Mutating a nanobody against a Synechococcus sensory box/GGDEF domain protein

A phenylalanine on a helix, with a proline beside it, marked the site on this target, a sensory box/GGDEF domain protein from an unclassified Synechococcus. Charged helix residues and the edge of a strand lay nearby. All structures and binding effects described here were computed, and none was measured.

The target, possibly a single domain of the protein: MADVSALMRSVLAGTDAHVYVKDSNFHFVYGNAAVARTLQTTPEQMIGKADVDFVDEQSAFPFREADQRVLATGKPEVLLTEIFVNGERLAFEDRKFPVQLPDGSEGVGGIAFLRRDQ

The starting nanobody: EVQLVESGGGLVQPGGSLRLSCAASGFTFSIYRMAWFRQAPGKEREFVAESYSPSIRVYGASVVGRFTMSRDDSKNTVYLQMNSLRAEDTAVYYCAAARAYNSGLDYDYWGQGTLVTVSS

This is the structural model for those sequences.
């Protein structure tokens, strides 16, 4: 019988989808390899950090506002945005949704995809 | 003084389309994020869409793929193109404005609303 936890870790490590979870203060409690590469960090180093630790405050503001609404309302949202990382423009579709953390508290999960506008 | 004036509401059949407009005056439009909210009778006001710039937009998941928000800073106007309308889209639609990147979640200005009715 396959270990579901090991399978999910393998899937999350192998996908180019950006998968993350934030706590109720919008600090990362999880980020997969794809999101860590884009933010030029590691999954381990992301834990406890916020968006502003990796992107400028203007780029982080729409993410924080959407995170706050999702947490407050329990309703999913889709953010279409652009950020700059080391001079490179990256366009994203970020699908945010409420999650329950293992300790029973509420957080925000997300799956984001890089967009190529061609 | 600040004004937000919505227009374009009306009666439409399920599956139909409408385009809402919100004309703004009395503030520097280009430094404000603009949003659409809606409220059905007996329900709480619900976030629909927001635009920080022509390229940065947010949608409620229930409308993504069906509604498109756009803005024209030269005309101080935002639009909401609503396609594939459903009965549950029936509501008064409100335009709202907040200083971009400065004020958090509260909105400084609200319009009076325009009624959209989706009914056979």
């Amino acid at each position: 019988m396959a270990d579901v936890s090991a399978l999910m870790r393998s899937v999350l490590a192998g996908t180019d989808a950006h998968v993350y979870v934030k706590d109720s203060n919008f600090h990362f409690v999880y980020g997969n390899a794809a999101v860590a590469r884009t933010l030029q960090t590691t999954p381990e180093q992301m834990i406890g950090k916020a968006d502003v630790d990796f992107v400028d405050e203007q780029s982080a503001f729409p993410f924080r506002e959407a995170d706050q609404r999702v947490l407050a309302t329990g309703k999913p949202e889709v953010l279409l945005t652009e950020i700059f990382v080391n001079g490179e423009r990256l366009a994203f579709e970020d699908r945010k949704f409420p999650v329950q953390l293992p300790d029973g508290s509420e957080g925000v999960g997300g799956i984001a995809f890089l967009r190529r506008d061609q | 003084e600040v004004q937000l004036v919505e227009s374009g509401g009306g009666l439409v059949q399920p599956g139909g389309s409408l385009r809402l407009s919100c004309a703004a005056s009395g503030f520097t439009f280009s430094i404000y994020r603009m949003a659409w909210f809606r409220q059905a009778p007996g329900k709480e006001r619900e976030f629909v869409a927001e635009s920080y710039s022509p390229s940065i937009r947010v949608y409620g998941a229930s409308v993504v793929g069906r509604f498109t928000m756009s803005r024209d800073d030269s005309k101080n106007t935002v639009y909401l193109q609503m396609n594939s309308l459903r009965a549950e889209d029936t509501a008064v639609y409100y335009c709202a404005a907040a200083r971009a990147y400065n004020s958090g979640l509260d909105y400084d200005y609200w319009g009076q609303g325009t009624l959209v009715t989706v009914s056979s």

Residues are numbered sequentially along each chain, without an antibody scheme. Each trial mutated the template, meaning the best nanobody so far, and was judged against it.

Trial 1 made R57->K + V58->P in CDR2. R57 shared a backbone hydrogen bond with target L80 and sat near the like-charged target R115, while V58 rested on target E77 and L79. Predicted binding was greatly reduced, and no reliable pose emerged. Proline may have distorted the backbone that paired with the target strand.

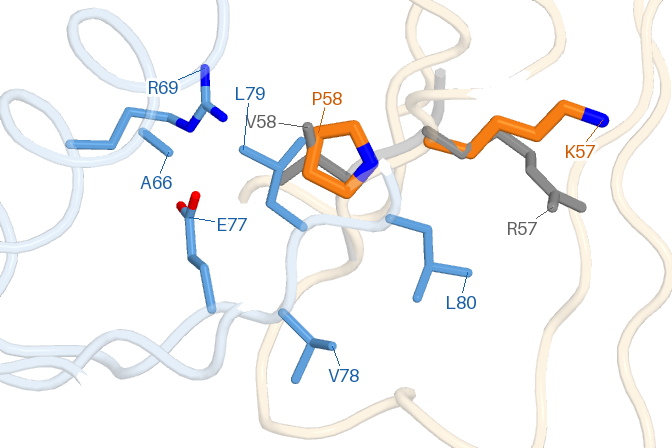
V58->P + R57->K laid onto the template's pose near target E77, L79 and L80, with old side chains gray, new ones orange and target residues blue. Here and below, any dashes link polar atoms that lie close in one sampled model; a bond that most other predictions lack is treated as absent in the text.

Trial 2 combined Y52->T + S55->Q + I56->F in CDR2. Y52 lay against target F61 and P62, S55 grazed the strand, and I56 met target P62 and T81. The result was sharply reduced predicted binding. F56 reached target F63, T81 and I83, and the pairing slid two residues along the target strand, with salt bridges to target E65 and K75 lost. Removing one ring and adding another probably favored this shifted register.

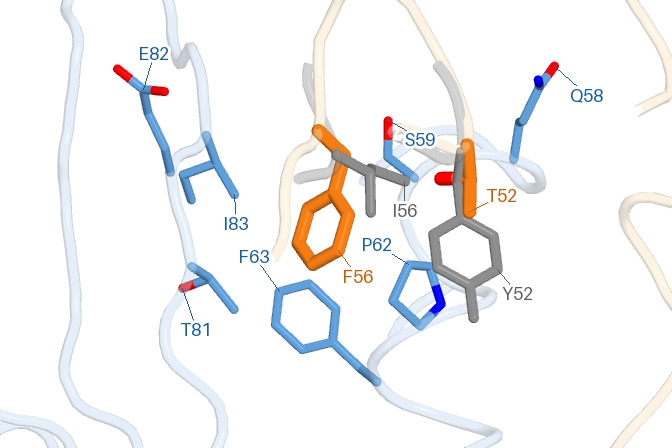
I56->F + Y52->T near target P62, F63 and T81, with the old binder laid onto the new pose.

In trial 3, R57->I + V58->Y + Y107->Q changed the pair facing target E77, L79 and L80, plus a CDR3 tyrosine that brushed target R69. Predicted binding was strongly reduced. The complex could not be modelled confidently, so crowding by Y58 was only a possible cause.

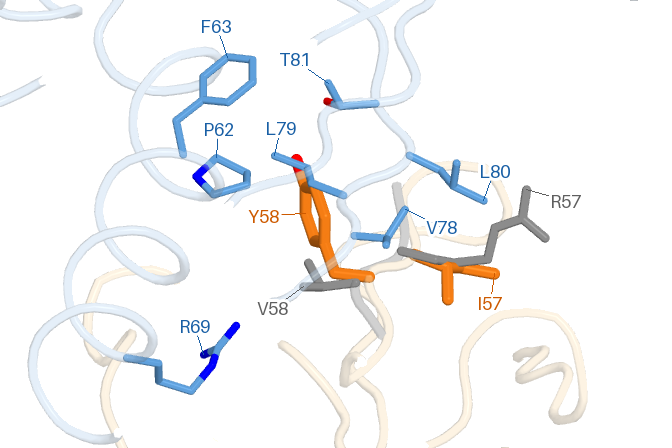
V58->Y + R57->I laid onto the template's pose near target P62, L79 and L80.

Trial 4 introduced R33->Y + I56->A + N102->W. R33 in CDR1 leaned on target F61 and formed a salt bridge with target E65. I56 touched target P62 and T81, and N102 in CDR3 skimmed target F61. These mutations greatly reduced predicted binding and left no dependable pose, plausibly because a charge pair and nonpolar packing were removed together.

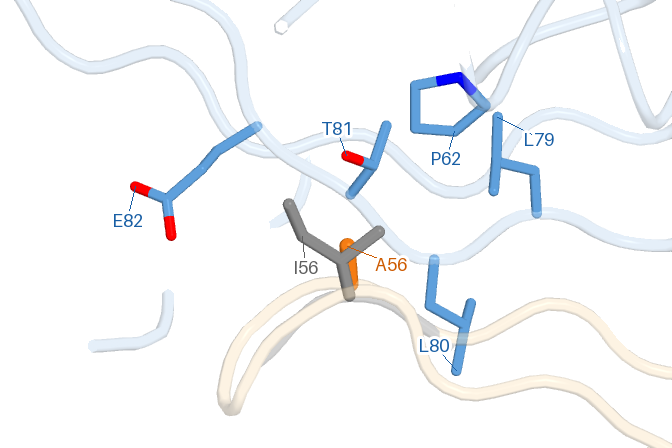
I56->A beside target P62 and T81.

Trial 5, R33->K + V58->K + S103->R, replaced the arginine paired with target E65, the valine on target E77 and L79, and a CDR3 serine just touching target F61. Predicted binding was much reduced, with no trustworthy pose. Lysine kept the charge at 33 but lacked arginine's flat end for packing, and at 58 it may have suited the target leucine poorly.

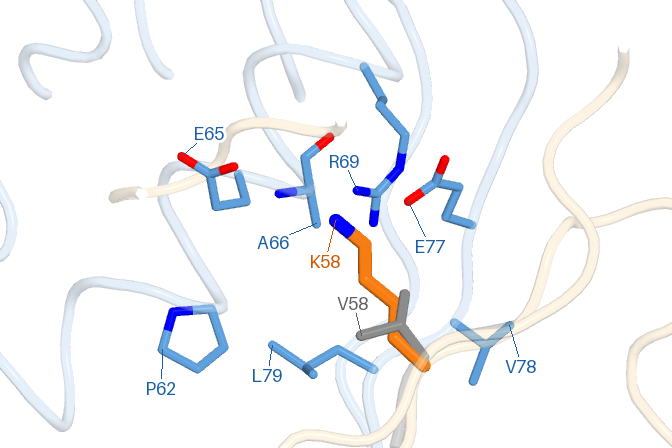
V58->K laid onto the template's pose near target R69, E77 and L79.

Trial 6 applied Y52->G + S55->T + R57->G to the ring on target F61 and P62, the serine beside the strand and the arginine bonded to target L80. Predicted binding was reduced. G52 made no lasting contact, while T55 gained a backbone hydrogen bond to target R115. G57 kept the bond to target L80, which needed no side chain. Lost ring packing and a floppier loop were likely costs.

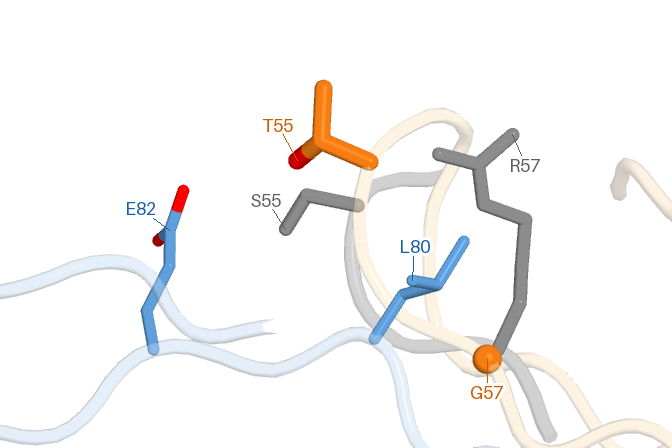
S55->T + R57->G beside target L80 and E82.

Trial 7 was Y52->V + S55->W + V58->E. Y52 covered target F61 and P62, S55 lightly met target L80 to E82, and V58 sat on target E77 and L79. Predicted binding was heavily reduced, and the nanobody found no convincing placement. Repulsion between the new glutamate and target E77 may have compounded the loss of the ring.

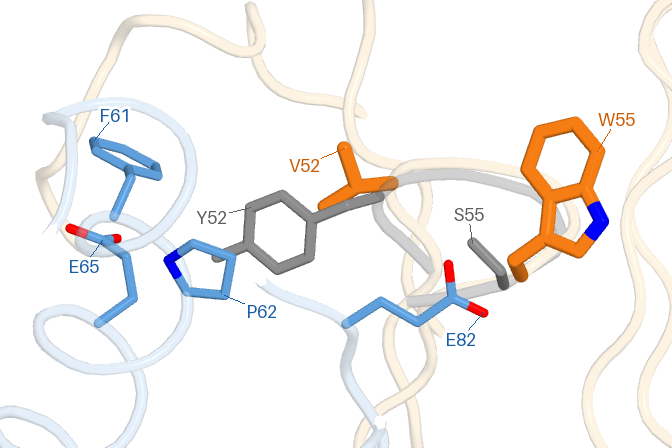
Y52->V + S55->W laid onto the template's pose near target F61, P62 and E82.

Trial 8 brought I56->F + Y101->H + G104->F. I56 contacted target P62 and T81. In CDR3, Y101 lay over target Q58, F61 and P62, and G104 grazed target F61 and E65. The outcome was greatly reduced predicted binding. F56 added target F63 and F104 spread along the helix, but H101 held no steady contact. The added packing apparently could not replace the tyrosine's, or carried costs of its own.

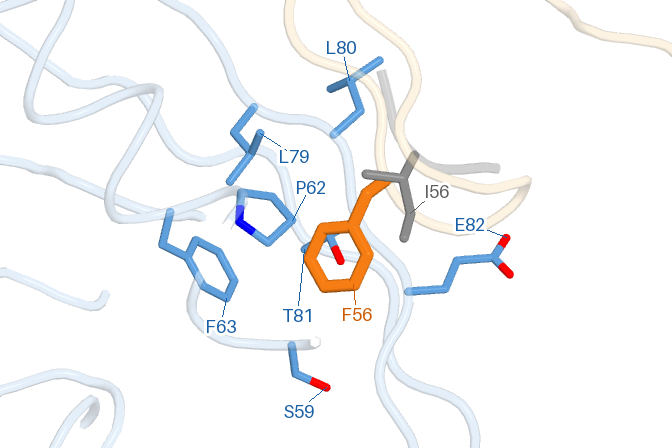
I56->F beside target P62, F63 and T81.

In trial 9, Y52->I + Y59->L + Y101->I replaced both rings on target F61 and P62, along with a CDR2 tyrosine whose backbone bonded to target V78. Predicted binding was severely reduced. L59 kept that bond, but I52 held only target P62, I101 hardly reached target F61, and binder R33 lost its packing there. Branched side chains seemed to cover this patch less well than flat rings.

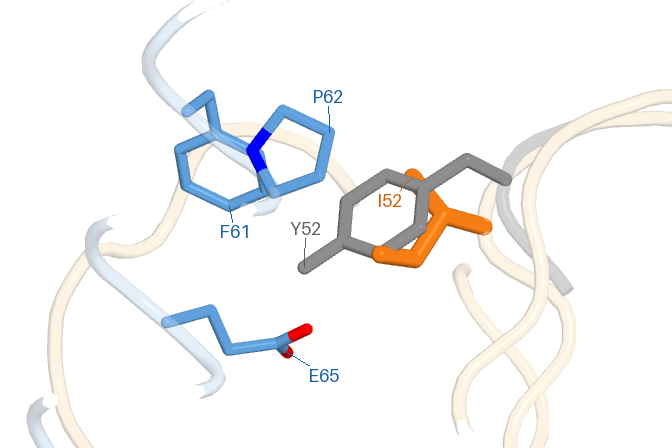
Y52->I beside target F61, P62 and E65.

Trial 10 made Y52->W + I56->E + V58->D, at residues lying on target F61 and P62, P62 and T81, and E77 and L79, respectively. This strongly reduced predicted binding and gave no reliable pose. Carboxylates are costly to strip of water, and they probably fitted badly where nonpolar side chains had packed.

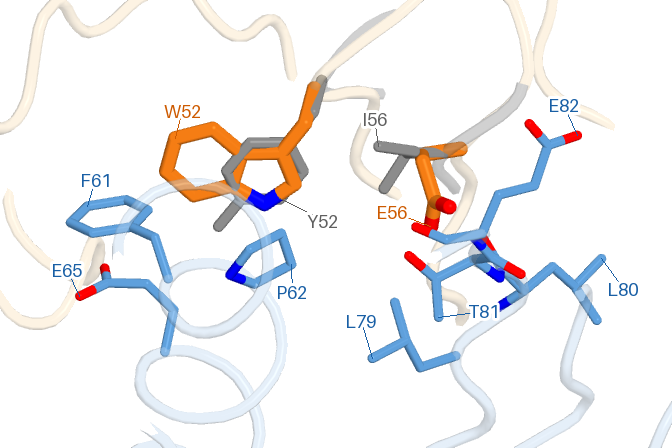
Y52->W + I56->E laid onto the template's pose near target F61, P62 and T81.

Trial 11, V58->E + Y59->S, altered the valine on target E77 and L79 and the tyrosine paired with target V78. Predicted binding was greatly reduced, and the pose was uncertain. Serine could in principle have kept the backbone bond, so an acid near target E77 was one suspect, though losing the ring may also have mattered.

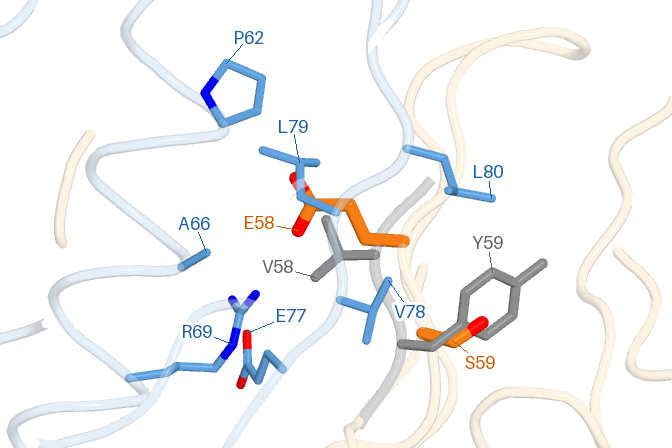
V58->E + Y59->S laid onto the template's pose near target E77, V78 and L79.

With R33->I + V58->Y, trial 12 exchanged the arginine on target F61 and E65 and the valine on target E77 and L79. Sharply reduced predicted binding followed, without a credible pose. Isoleucine could not form the salt bridge, and tyrosine may have been too bulky, but their effects could not be separated.

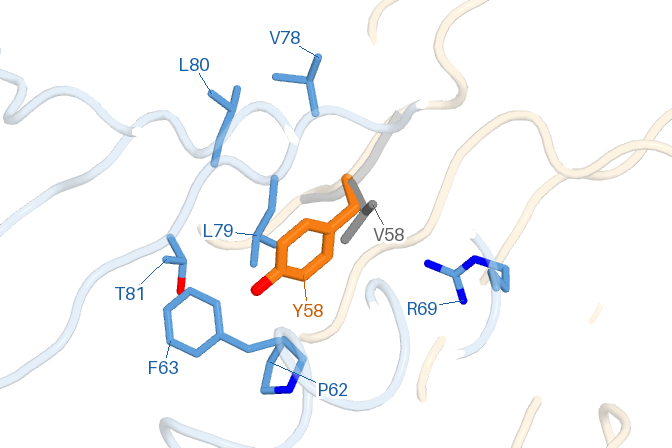
V58->Y laid onto the template's pose near target P62, R69 and L79.

Trial 13 paired V58->W + G104->S. The valine touched target E77 and L79, and the glycine brushed target F61 and E65. Predicted binding was much reduced. W58 kept target L79 but traded E77 for P62 and E65 on the target helix, and S104 had no stable partner. A large ring between strand and helix may have strained the fit.

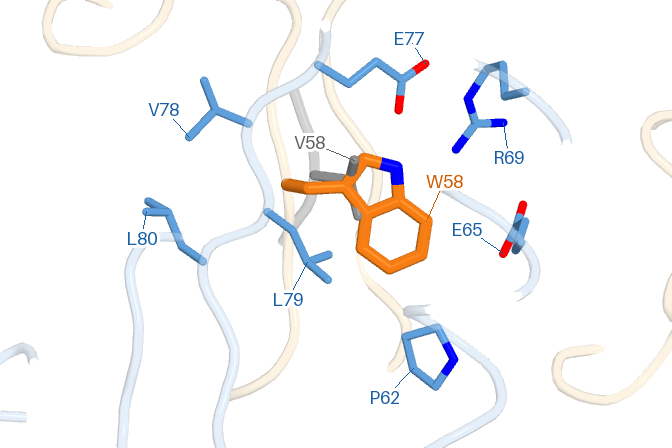
V58->W among target P62, E65 and L79.

Trial 14 paired V58->A + N102->I. The valine lay on target E77 and L79, and the asparagine skimmed target F61. Predicted binding was improved, and this design became the template. A58 packed only against target L79, and I102 still scarcely met target F61. Elsewhere, binder R33 gained packing on target E65, despite nearing the like-charged target R69, and binder G104 gained a backbone hydrogen bond to the same glutamate. A smaller residue at 58 may have let the loops settle onto the helix, though neither mutation was tested alone.

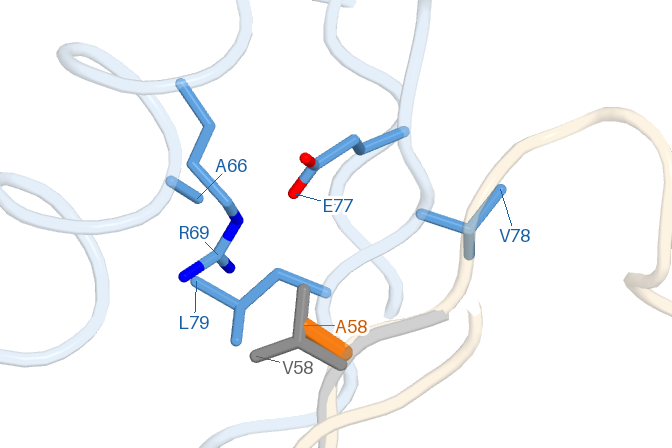
V58->A near target R69, E77 and L79.

Trial 15 introduced E50->R + R57->S + G104->D. E50 in CDR2 formed a salt bridge with target R69, while R57 and G104 made backbone hydrogen bonds to target L80 and E65, respectively. Predicted binding was heavily reduced, and no dependable pose remained. The likely trouble was repulsion, with arginine facing target R69 and aspartate facing target E65.

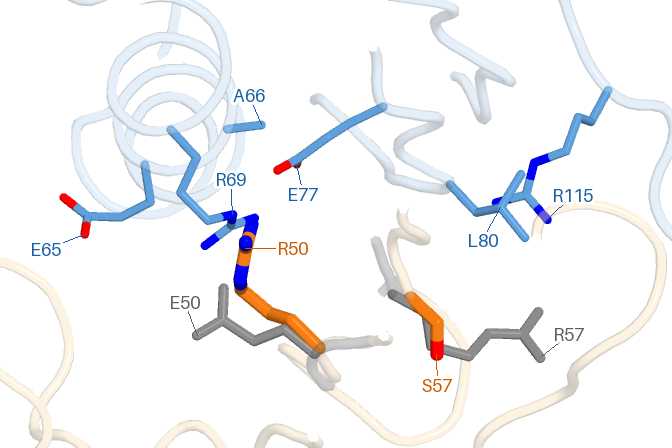
R57->S + E50->R laid onto the template's pose near target R69, L80 and R115.

Trial 16 combined Y52->F + R57->I + Y101->F. Y52 rested on target F61 and P62, Y101 on target Q58 and F61, and R57 bonded to target L80 near target R115. The mutations improved predicted binding, and all three joined the template. Both rings kept their partners, F52 added target E65, and I57 preserved the backbone bond. Binder Y59 gained packing on target L80 and binder S103 a hydrogen bond to target Q68, while binder A58 eased off target L79 and binder R33 no longer crowded target R69. The tyrosine hydroxyls seemed dispensable, and removing the charge near target R115 may have helped, but no single mutation could be credited.

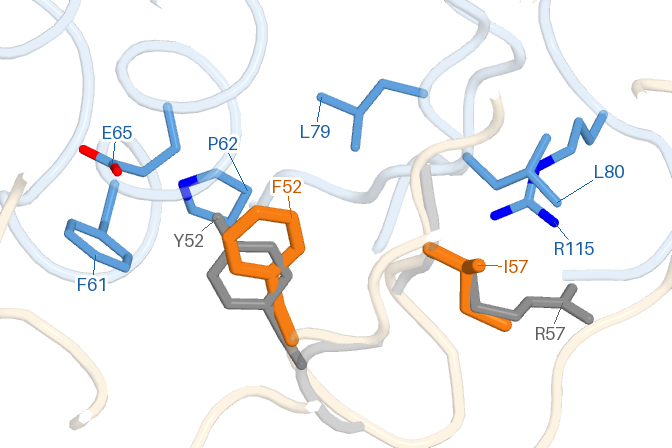
Y52->F + R57->I near target F61, P62, L80 and R115.

In trial 17, A58->W + L105->F changed an alanine in light contact with target R69 and the strand, and a CDR3 leucine on target Q68 and R69. Predicted binding was greatly reduced. W58 reached target P62, E65 and L79, and F105 added target A72. However, binder R33 and F52 lost their packing on target E65, and binder S103 its bond to target Q68. The added bulk probably displaced more useful contacts.

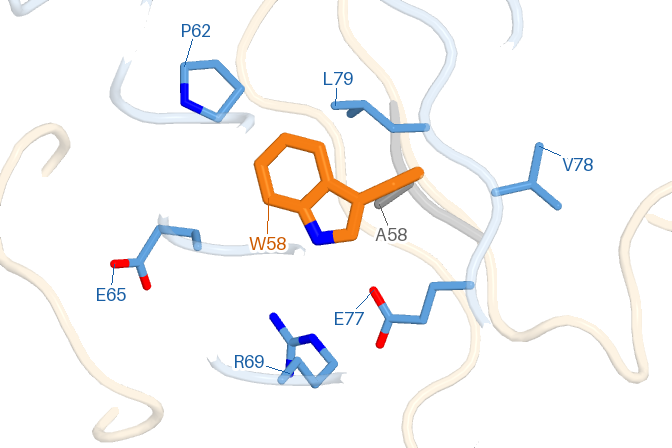
A58->W among target P62, E65 and L79.

Trial 18 was E50->F + Y59->R + L105->K. E50 paired with target R69, Y59 held target V78 and L80, and L105 lay on target Q68 and R69. The variant had strongly reduced predicted binding and no convincing pose. Target R69 would have lost its acidic partner and gained a positive neighbor, a plausible cause.

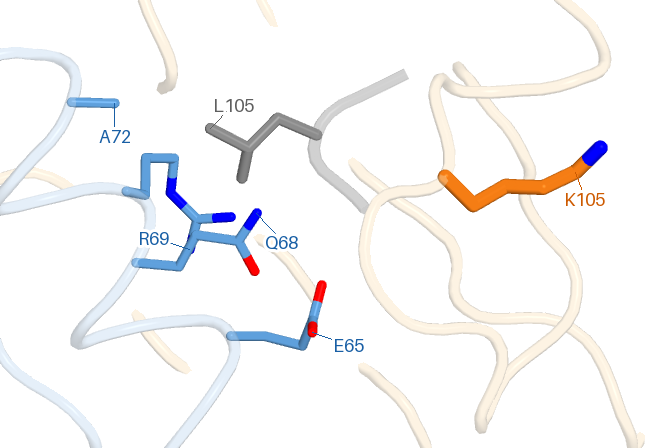
L105->K laid onto the template's pose near target Q68, R69 and A72.

Trial 19 made F52->V + F101->V + G104->Y. F52 covered target F61, P62 and E65, F101 touched target Q58 and F61, and G104 bonded to target E65. Predicted binding was reduced. Y104 lay along target F61, R64, E65 and Q68, but both valines made only glancing contact, and binder E50 lost its salt bridge to target R69. As in trial 8, a ring at 104 apparently did not make up for packing lost elsewhere.

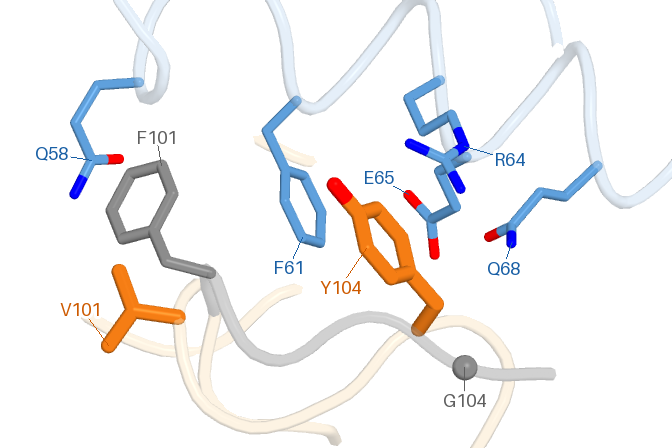
G104->Y + F101->V near target Q58, F61, E65 and Q68.

The best design overall came from trial 16 and carried Y52->F + R57->I + V58->A + Y101->F + N102->I. Its predicted binding was greatly improved over the start, and its interface was modelled with confidence.

The final nanobody: EVQLVESGGGLVQPGGSLRLSCAASGFTFSIYRMAWFRQAPGKEREFVAESFSPSIIAYGASVVGRFTMSRDDSKNTVYLQMNSLRAEDTAVYYCAAARAFISGLDYDYWGQGTLVTVSS

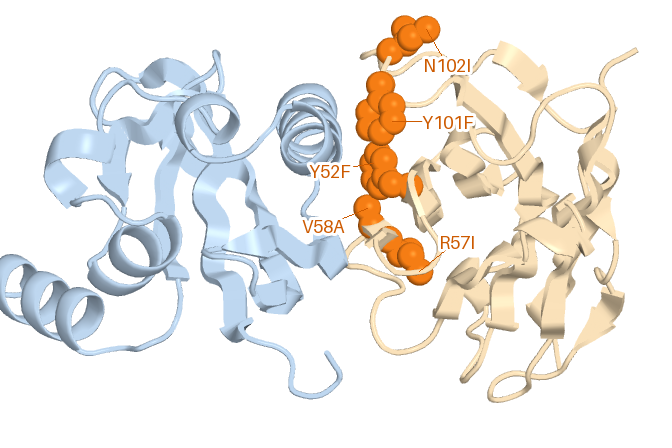
The whole final complex, with the target pale blue, the binder pale orange and side chains that differ from the start as orange spheres.

Because mutations always came in groups, the preferences at single positions remained inferences. On the helical side of the site, the predictions favored six-membered aromatic rings at binder 52 and 101 around target F61, with phenylalanine at both in the best design. They also favored complementary charges, binder R33 for target E65 and binder E50 for target R69. In CDR3, the small S103 and G104 supplied hydrogen bonds to the helix, and L105 covered target Q68 and R69.

Along the strand, the predictions favored keeping the backbones of binder 57, 59 and 61 paired with target L80, V78 and P76, supported by framework F47 on target R69 and E77 and framework V64 on target V78. The preferred binder side chains were isoleucine at 56 and 57, a small nonpolar residue at 58 and tyrosine at 59. The predictions disfavored bulk, charge or proline at 58, small or branched replacements for the rings, and removal of either helix salt bridge, even where a variant added new contacts elsewhere.